# Reshaping a minibinder for the Streptococcus ATP synthase delta chain

How can a small protein cover an oily patch without stranding the charges around it? This site on the Streptococcus ATP synthase delta chain mixes aromatic and aliphatic side chains with acidic and basic ones, and a 65-residue helical minibinder has to accommodate them all.

Target sequence: MDKKTVKVIEKYSMPFVQLVLEKGEEDRIFSDLTQIKQVAEETGLPSFLKKVAVDESDKEKTIAFFQDSVSPLLQNLIQVLAYNHRANLFYDVLVDCLNRLEKETNRFEVTITSAHPLTDEQKSRLLPLIEKKCL

Starting binder: MSRLRRALRRMAQMAMEMIERGGSGAEIAIAAFRRVVAIYVEHMRFRALFGEDDDEEEERRRRRR

Modelled complex:
Amino acid sequence: MDKKTVKVIEKYSMPFVQLVLEKGEEDRIFSDLTQIKQVAEETGLPSFLKKVAVDESDKEKTIAFFQDSVSPLLQNLIQVLAYNHRANLFYDVLVDCLNRLEKETNRFEVTITSAHPLTDEQKSRLLPLIEKKCL
Amino acid sequence: MSRLRRALRRMAQMAMEMIERGGSGAEIAIAAFRRVVAIYVEHMRFRALFGEDDDEEEERRRRRR
């Protein structure tokens, strides 16, 4: 993926993740993003959205199917991508949002661990994320 | 893997192959792909609210004699 495309993706993902963290909605958004990513990968949606033979309106209508199933912040992101004719970047933006959210959660979880011990159940859910995100 | 999820994935793959081939069937294939995505999204909502264990449990019962 070239540097121009990466910058366009970041124009959406960076402010979106920052807003999610400011509103304290990271758990809901993480769940929504994970589920959308799974649907996209199982159906081949990323390839569909990049096909030149597929009209932009069909791409936009397809990503719109997710709007009623996700939280309002993610609804707004999907609407912005459709409005700006960036449906082809939908999967890439979602993945970058997931990566950024995991990174910020890992940093947040490390701070909490140093201040207060977590229960064994909380540790077992979080430890894989911490190991993956301690960079 | 549930029977519904496998059928939807197969339908999505077939539709994508028809889109790649082009020709007169491409518009129908595009609509079919979009329909598969719509059904997946509805199933995702349903699973998030009620879980998915019922499909796997029913499949196990059918395979037992």
């Amino acid at each position: 993926m070239d540097k121009k495309t990466v910058k366009v993706i970041e124009k959406y993902s960076m402010p979106f993740v920052q807003l999610v963290l400011e509103k304290g909605e990271e758990d809901r958004i993480f769940s929504d993003l994970t589920q959308i990513k799974q649907v996209a990968e199982e159906t081949g949606l990323p390839s569909f959205l990049k096909k030149v033979a597929v009209d932009e309106s069909d791409k936009e209508k397809t990503i719109a199917f997710f709007q009623d199933s996700v939280s309002p912040l993610l609804q707004n992101l999907i609407q912005v991508l459709a409005y700006n004719h960036r449906a082809n970047l939908f999967y890439d933006v979602l993945v970058d949002c997931l990566n950024r959210l995991e990174k910020e959660t890992n940093r947040f979880e490390v701070t909490i661990t140093s201040a207060h011990p977590l229960t064994d159940e909380q540790k077992s859910r979080l430890l894989p994320l911490i190991e993956k995100k301690c960079l | 893997m549930s029977r519904l999820r496998r059928a939807l994935r197969r339908m999505a793959q077939m539709a994508m192959e028809m889109i790649e081939r082009g020709g007169s069937g491409a518009e129908i294939a595009i609509a079919a792909f979009r329909r598969v995505v719509a059904i997946y999204v509805e199933h995702m909502r349903f699973r998030a609210l009620f879980g998915e264990d019922d499909d796997e449990e029913e499949e196990r019962r059918r395979r037992r004699r």

Every structure and outcome here is a computed prediction, untested by experiment. Each variant adds binder mutations to the best design so far, called the incumbent, and is compared with it.

## Y40R and R45F

Is the Y40R/R45F variant affinity-enhancing, affinity-reducing or neutral?

Prediction: Strongly affinity-reducing. Binder Tyr40, on helix 2, lies against target Val39, Glu42 and Thr43 and hydrogen-bonds to Glu42, while binder Arg45 touches target Ser69. The variant has no reliable bound arrangement. Flexible arginine may replace the flat ring poorly, though either mutation could be responsible.

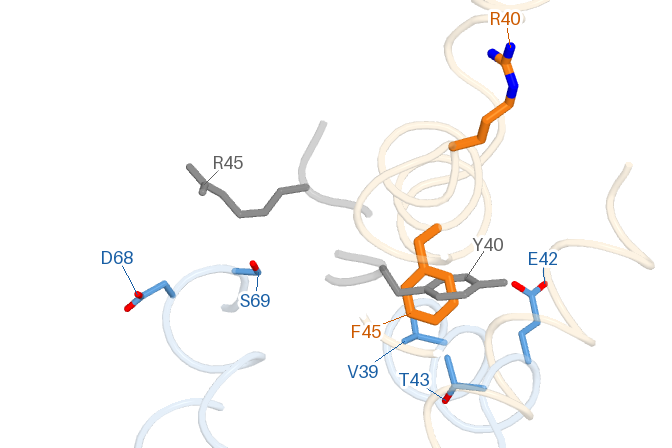
Y40R and R45F overlaid near target Val39, Glu42, Thr43 and Ser69, with old side chains gray, new ones orange and target residues blue. Here and below, any dashes link polar atoms that lie close in one sampled model; only those that persist from model to model count as bonds in the text.

## R34P and V37I

Do R34P and V37I make a better or a worse binder?

Prediction: A far worse binder, with no dependable placement. In the incumbent, Arg34 forms a salt bridge with target Asp58, and Val37 nestles against target Thr62, Phe65 and Phe66. Proline lacks a backbone hydrogen-bond donor and may distort helix 2, but the larger isoleucine could contribute.

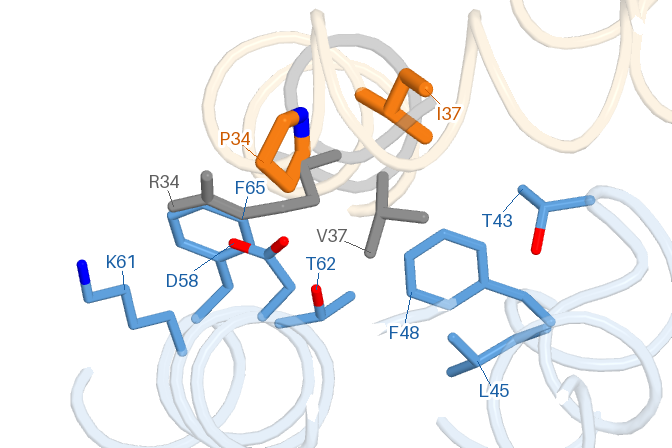
R34P and V37I overlaid near target Asp58, Thr62 and Phe65.

## M16L, R34V and V41I

Any binding penalty from M16L, R34V and V41I?

Prediction: Yes, a large one. Binder Met16, on helix 1, meets target Ser47, Phe48 and Lys51, and binder Val41 meets target Phe65 and Phe66. Both positions stay hydrophobic, while R34V removes the charge paired with target Asp58. The variant cannot be placed reliably, and the old contacts do not settle why.

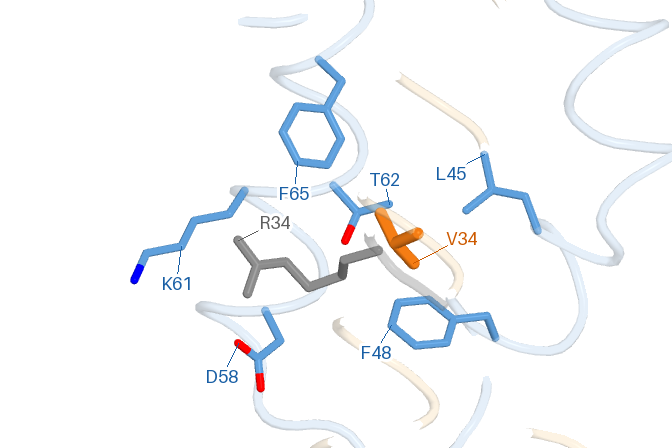
R34V overlaid near target Asp58, Lys61, Thr62 and Phe65.

## I30F and V37A

Is binding gained or reduced with I30F and V37A?

Prediction: Greatly reduced, with no convincing complex. Binder Ile30, on helix 2, fits against target Phe48, Val54 and Asp58. Phenylalanine may crowd that spot, while alanine at binder position 37 may leave a gap beside target Phe66. These effects cannot be separated.

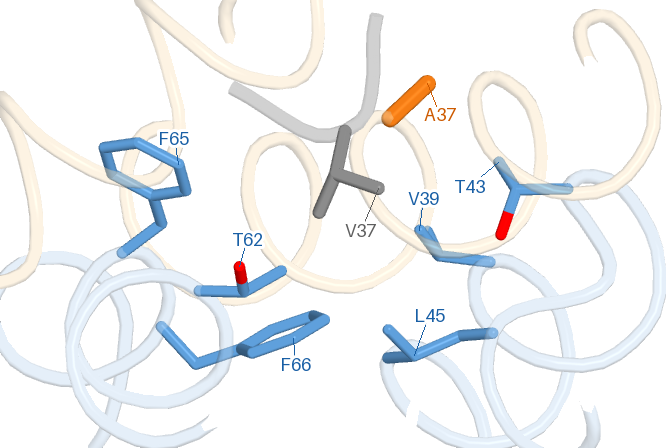
V37A overlaid near target Thr62, Phe65 and Phe66.

## F33W and R47E

Which binds more tightly, the F33W/R47E variant or the incumbent?

Prediction: The incumbent, by far. Binder Phe33 rests among target Thr43, Gly44, Leu45 and Phe48, whereas binder Arg47 only grazes target Gln38. The variant's placement is uncertain. Tryptophan may be too bulky here, although the accompanying charge reversal could also matter.

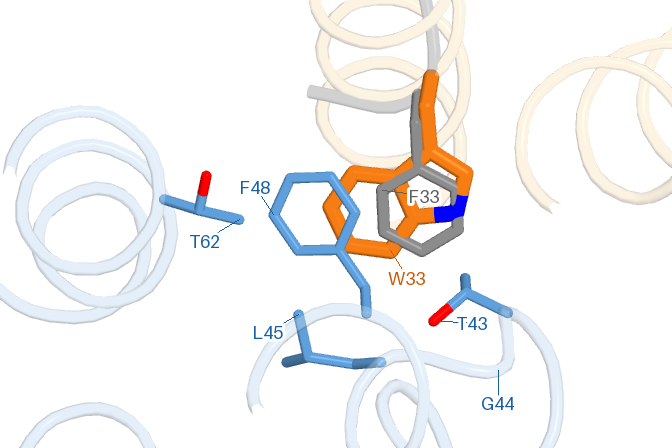
F33W overlaid near target Thr43, Gly44, Leu45 and Phe48.

## E20D and R34V

What is the expected effect of E20D and R34V on binding?

Prediction: Enhanced binding, making this variant the incumbent. On helix 1, the shorter Asp20 keeps the salt bridge to target Lys51 but no longer packs against it. Binder Val34 gives up target Asp58 and Lys61, retains Thr62 and Phe65, and gains Phe48. A compact hydrophobic group plausibly suits those rings, though neither mutation is tested alone.

Elsewhere, binder Arg9 gains contact with target Glu42, while binder Met16, Phe33 and Val37 lose target Ser47, Gly44 and Thr62, respectively.

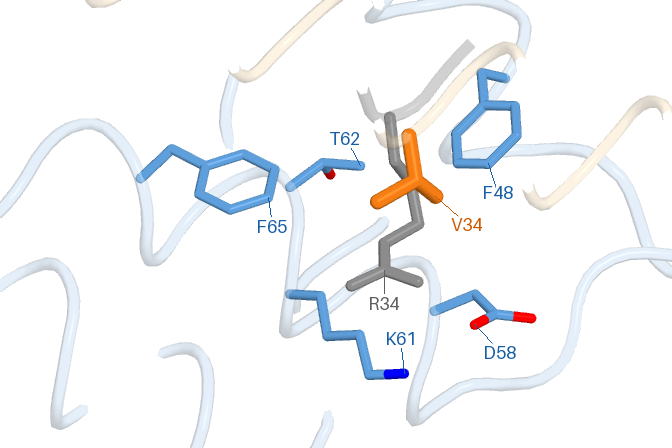
R34V beside target Phe48, Asp58, Thr62 and Phe65.

## A12R, M16D and I19L

Do A12R, M16D and I19L raise affinity, lower it or leave it alone?

Prediction: They lower it sharply, leaving no trustworthy binding geometry. On helix 1, Ala12 touches target Thr43, while Met16 and Ile19 both cover target Phe48 and Lys51. Burying aspartate beside an aromatic ring is probably costly, and arginine may not fit where alanine sits.

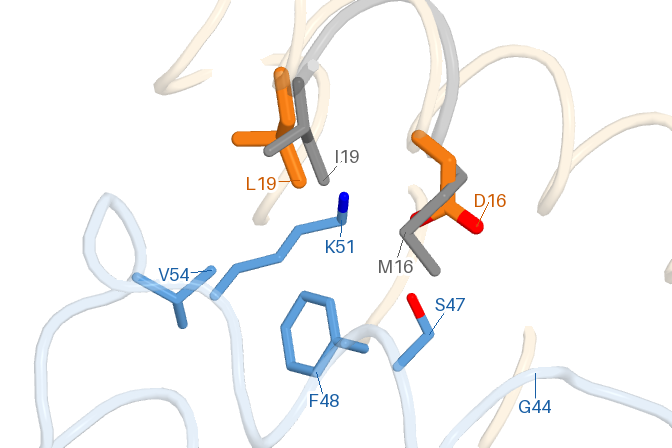
M16D and I19L beside target Gly44, Phe48 and Lys51.

## R9F and D20M

Is the binder better or worse with R9F and D20M?

Prediction: Much worse. Binder Arg9 lies against target Glu42, and binder Asp20 pairs with target Lys51. The variant finds no clear position, perhaps because uncharged replacements forfeit complementary charges at two points along helix 1.

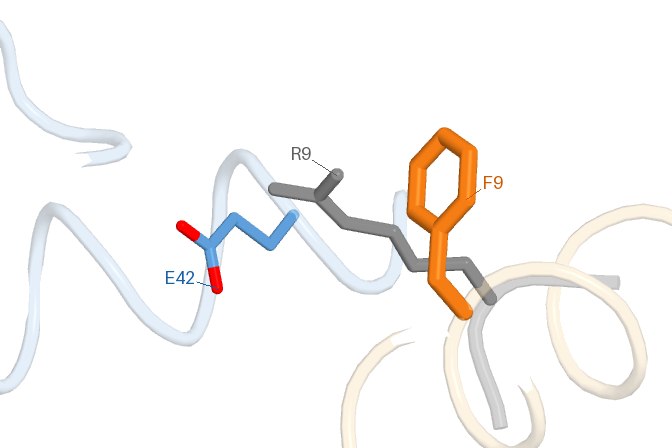
R9F beside target Glu42.

## M16L, A38R and R63A

Do M16L, A38R and R63A carry a binding cost?

Prediction: None; they bring a gain, and all three enter the incumbent. Binder Leu16 keeps methionine's contacts with target Gly44, Phe48 and Lys51. Binder Arg38, like alanine before it, touches target Phe65, while position 63 on helix 3 makes no lasting contact either way. Arginine's long chain may cover the ring more fully, but the unchanged partners leave the cause open.

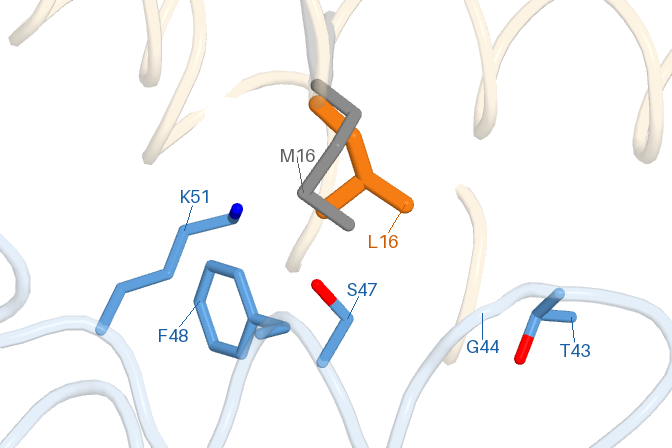
M16L beside target Gly44, Phe48 and Lys51.

## R5K, F33W and R45N

Does binding rise or fall with R5K, F33W and R45N?

Prediction: It falls steeply, and no credible complex emerges. In the incumbent, Arg5 and Arg45 form salt bridges with target Glu42 and Asp68, respectively. Lysine preserves the charge, but asparagine does not. Tryptophan at binder position 33 again accompanies a loss, suggesting crowding near target Leu45 and Phe48 without proving it.

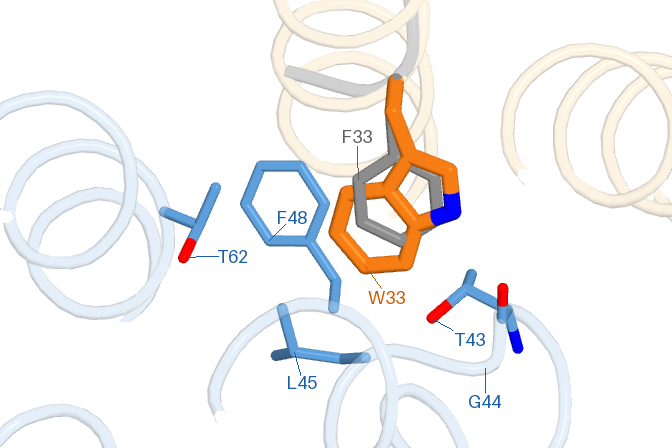
F33W overlaid near target Thr43, Leu45 and Phe48.

## R5Y and R38M

Which holds the target more tightly, the incumbent or its R5Y/R38M variant?

Prediction: The incumbent, by a wide margin. Tyrosine cannot reproduce binder Arg5's salt bridge to target Glu42, which may matter. Methionine could in principle replace binder Arg38 against target Phe65, but the variant's placement is too uncertain to tell.

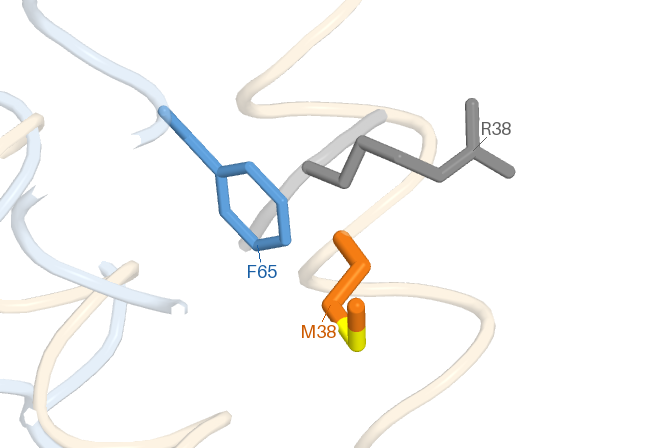
R38M overlaid near target Phe65.

## I30N and F33M

How are I30N and F33M expected to affect binding?

Prediction: They diminish it greatly. Binder Asn30 only brushes target Phe48, Ala53, Val54 and Asp58, and binder Met33 keeps target Thr43 and Phe48 but loses Leu45. Binder Ile19, Val34 and Val37 pick up target Val54, Asp58 and Thr62, respectively, yet these additions apparently cannot offset looser hydrophobic packing around target Phe48.

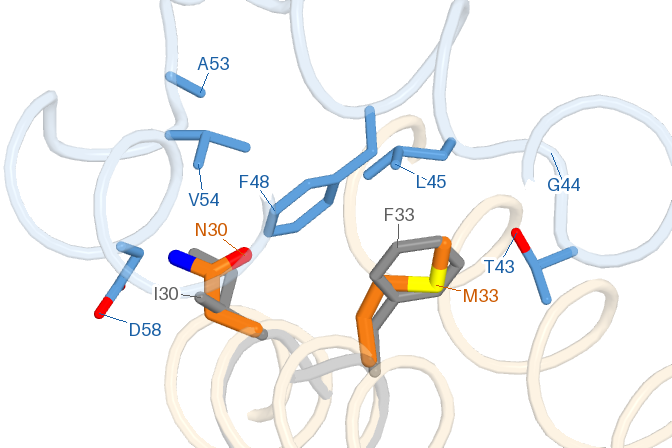
I30N and F33M beside target Leu45, Phe48, Val54 and Asp58.

## I19L, D20E and Y40E

Is the I19L/D20E/Y40E combination favorable, unfavorable or neutral for affinity?

Prediction: Highly unfavorable, with no well-defined complex. I19L and D20E reshape side chains that meet target Phe48 and Lys51. Y40E is chemically more drastic, replacing a ring that hydrogen-bonds to target Glu42 with an acid that may repel it.

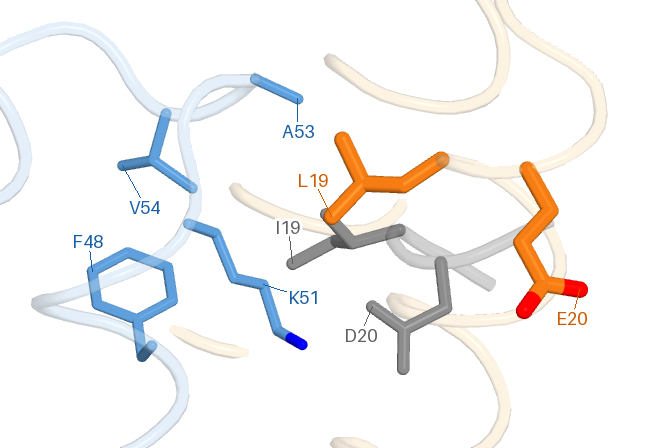
I19L and D20E overlaid near target Phe48, Lys51 and Val54.

## D20E and R38A

Do D20E and R38A yield a stronger or a weaker binder?

Prediction: A weaker one. Both mutations restore starting residues. Binder Glu20 still pairs with target Lys51 and binder Ala38 still touches target Phe65, but binder Leu16 loses contact with Lys51. The longer acid may reposition that lysine, or alanine may cover less of the ring.

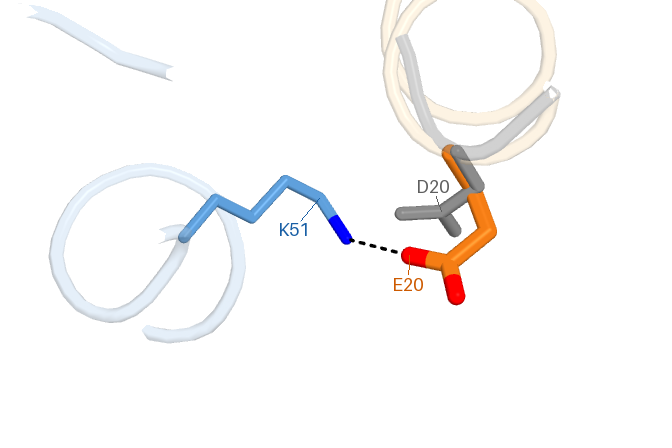
D20E beside target Lys51.

## D20E, V34E and R38A

Is there a binding penalty for D20E, V34E and R38A?

Prediction: Yes, a heavy one. Only V34E distinguishes this from the previous variant, so it accounts for the further decline. Binder Glu34 forms a salt bridge with target Lys61 but loses Phe48 and Thr62 and sits close to the negative Asp58. The binder shifts, plausibly through repulsion and lost packing, although its positions 20 and 38 keep their partners.

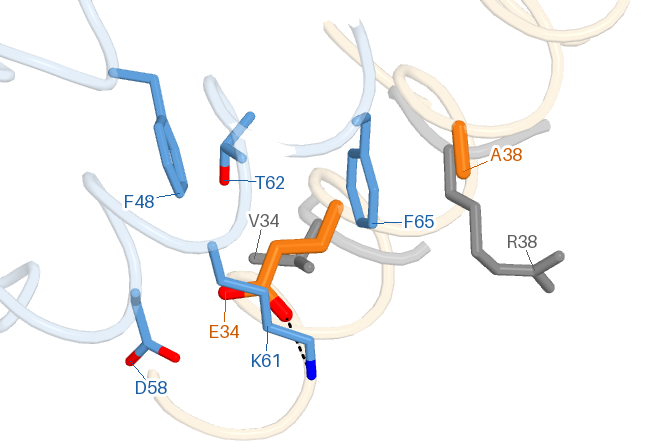
V34E and R38A beside target Asp58, Lys61 and Phe65.

## R9Y and Y40G

Is binding gained or lost with R9Y and Y40G?

Prediction: Much is lost, and the bound geometry is unresolved. R9Y removes a positive charge beside target Glu42. Y40G deletes the ring covering target Val39 and Thr43, along with its hydrogen bond to Glu42, and glycine may also loosen helix 2.

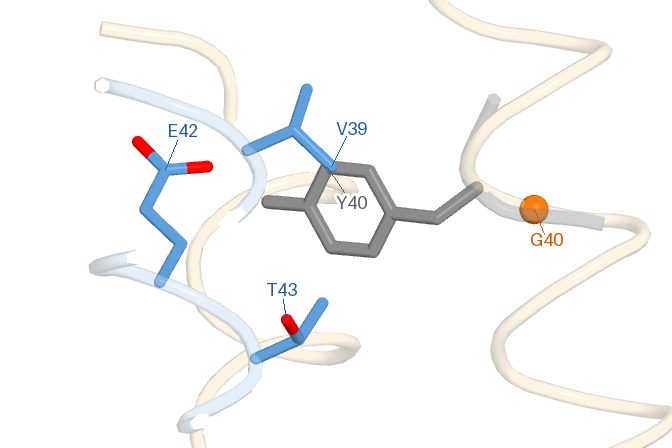
Y40G overlaid near target Val39, Glu42 and Thr43.

## I28E and V41I

Between the I28E/V41I variant and the incumbent, which binds more tightly?

Prediction: The variant, which becomes the incumbent. Binder Ile41 keeps valine's contacts with target Phe65 and Phe66, and its extra carbon may fill the space better. Position 28 on helix 2 has no persistent target contact before or after, though an indirect contribution remains possible. The binder shifts, its Arg9 gaining a hydrogen bond to the backbone of target Glu42 and its Val37 losing target Phe65.

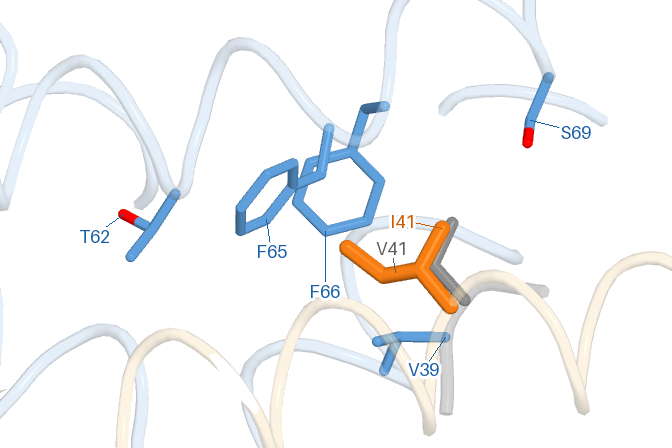
V41I beside target Phe65 and Phe66, with the old binder overlaid on the new pose.

## What does this target want from a binder?

The best design carries M16L, E20D, I28E, R34V, A38R, V41I and R63A. It is predicted to bind far better than the start, with a confidently modelled interface.

Final binder: MSRLRRALRRMAQMALEMIDRGGSGAEEAIAAFVRVVRIYIEHMRFRALFGEDDDEEEERRRARR

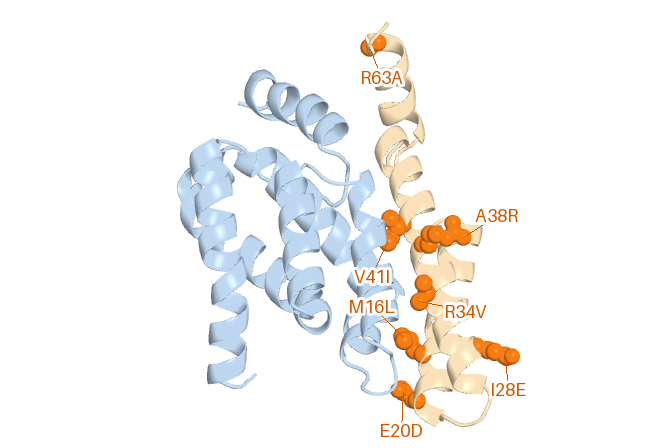
The final complex, with the target pale blue, the binder pale orange and side chains that differ from the start as orange spheres.

The predictions favor a closely fitted hydrophobic center. Binder Leu16, Ile19, Ile30, Phe33 and Val34 surround target Phe48, while binder Val34, Arg38 and Ile41 cover target Phe65. Binder Tyr40 adds a ring against target Val39 and Thr43 and a hydrogen bond to Glu42. At the rim they favor complementary charges: binder Arg5 and Arg9 near target Glu42, and binder Asp20 near target Lys51.

They disfavor variants that put bulkier rings at binder positions 30 or 33, asparagine at 30, acids at 16, 34 or 40, or proline or glycine in helix 2, although most of that evidence comes from combined mutations. Context also matters. M16L, R34V and V41I together are predicted to weaken the starting binder greatly, yet all appear in the best design, so the predictions favor these compact hydrophobic side chains as part of a suitable combination.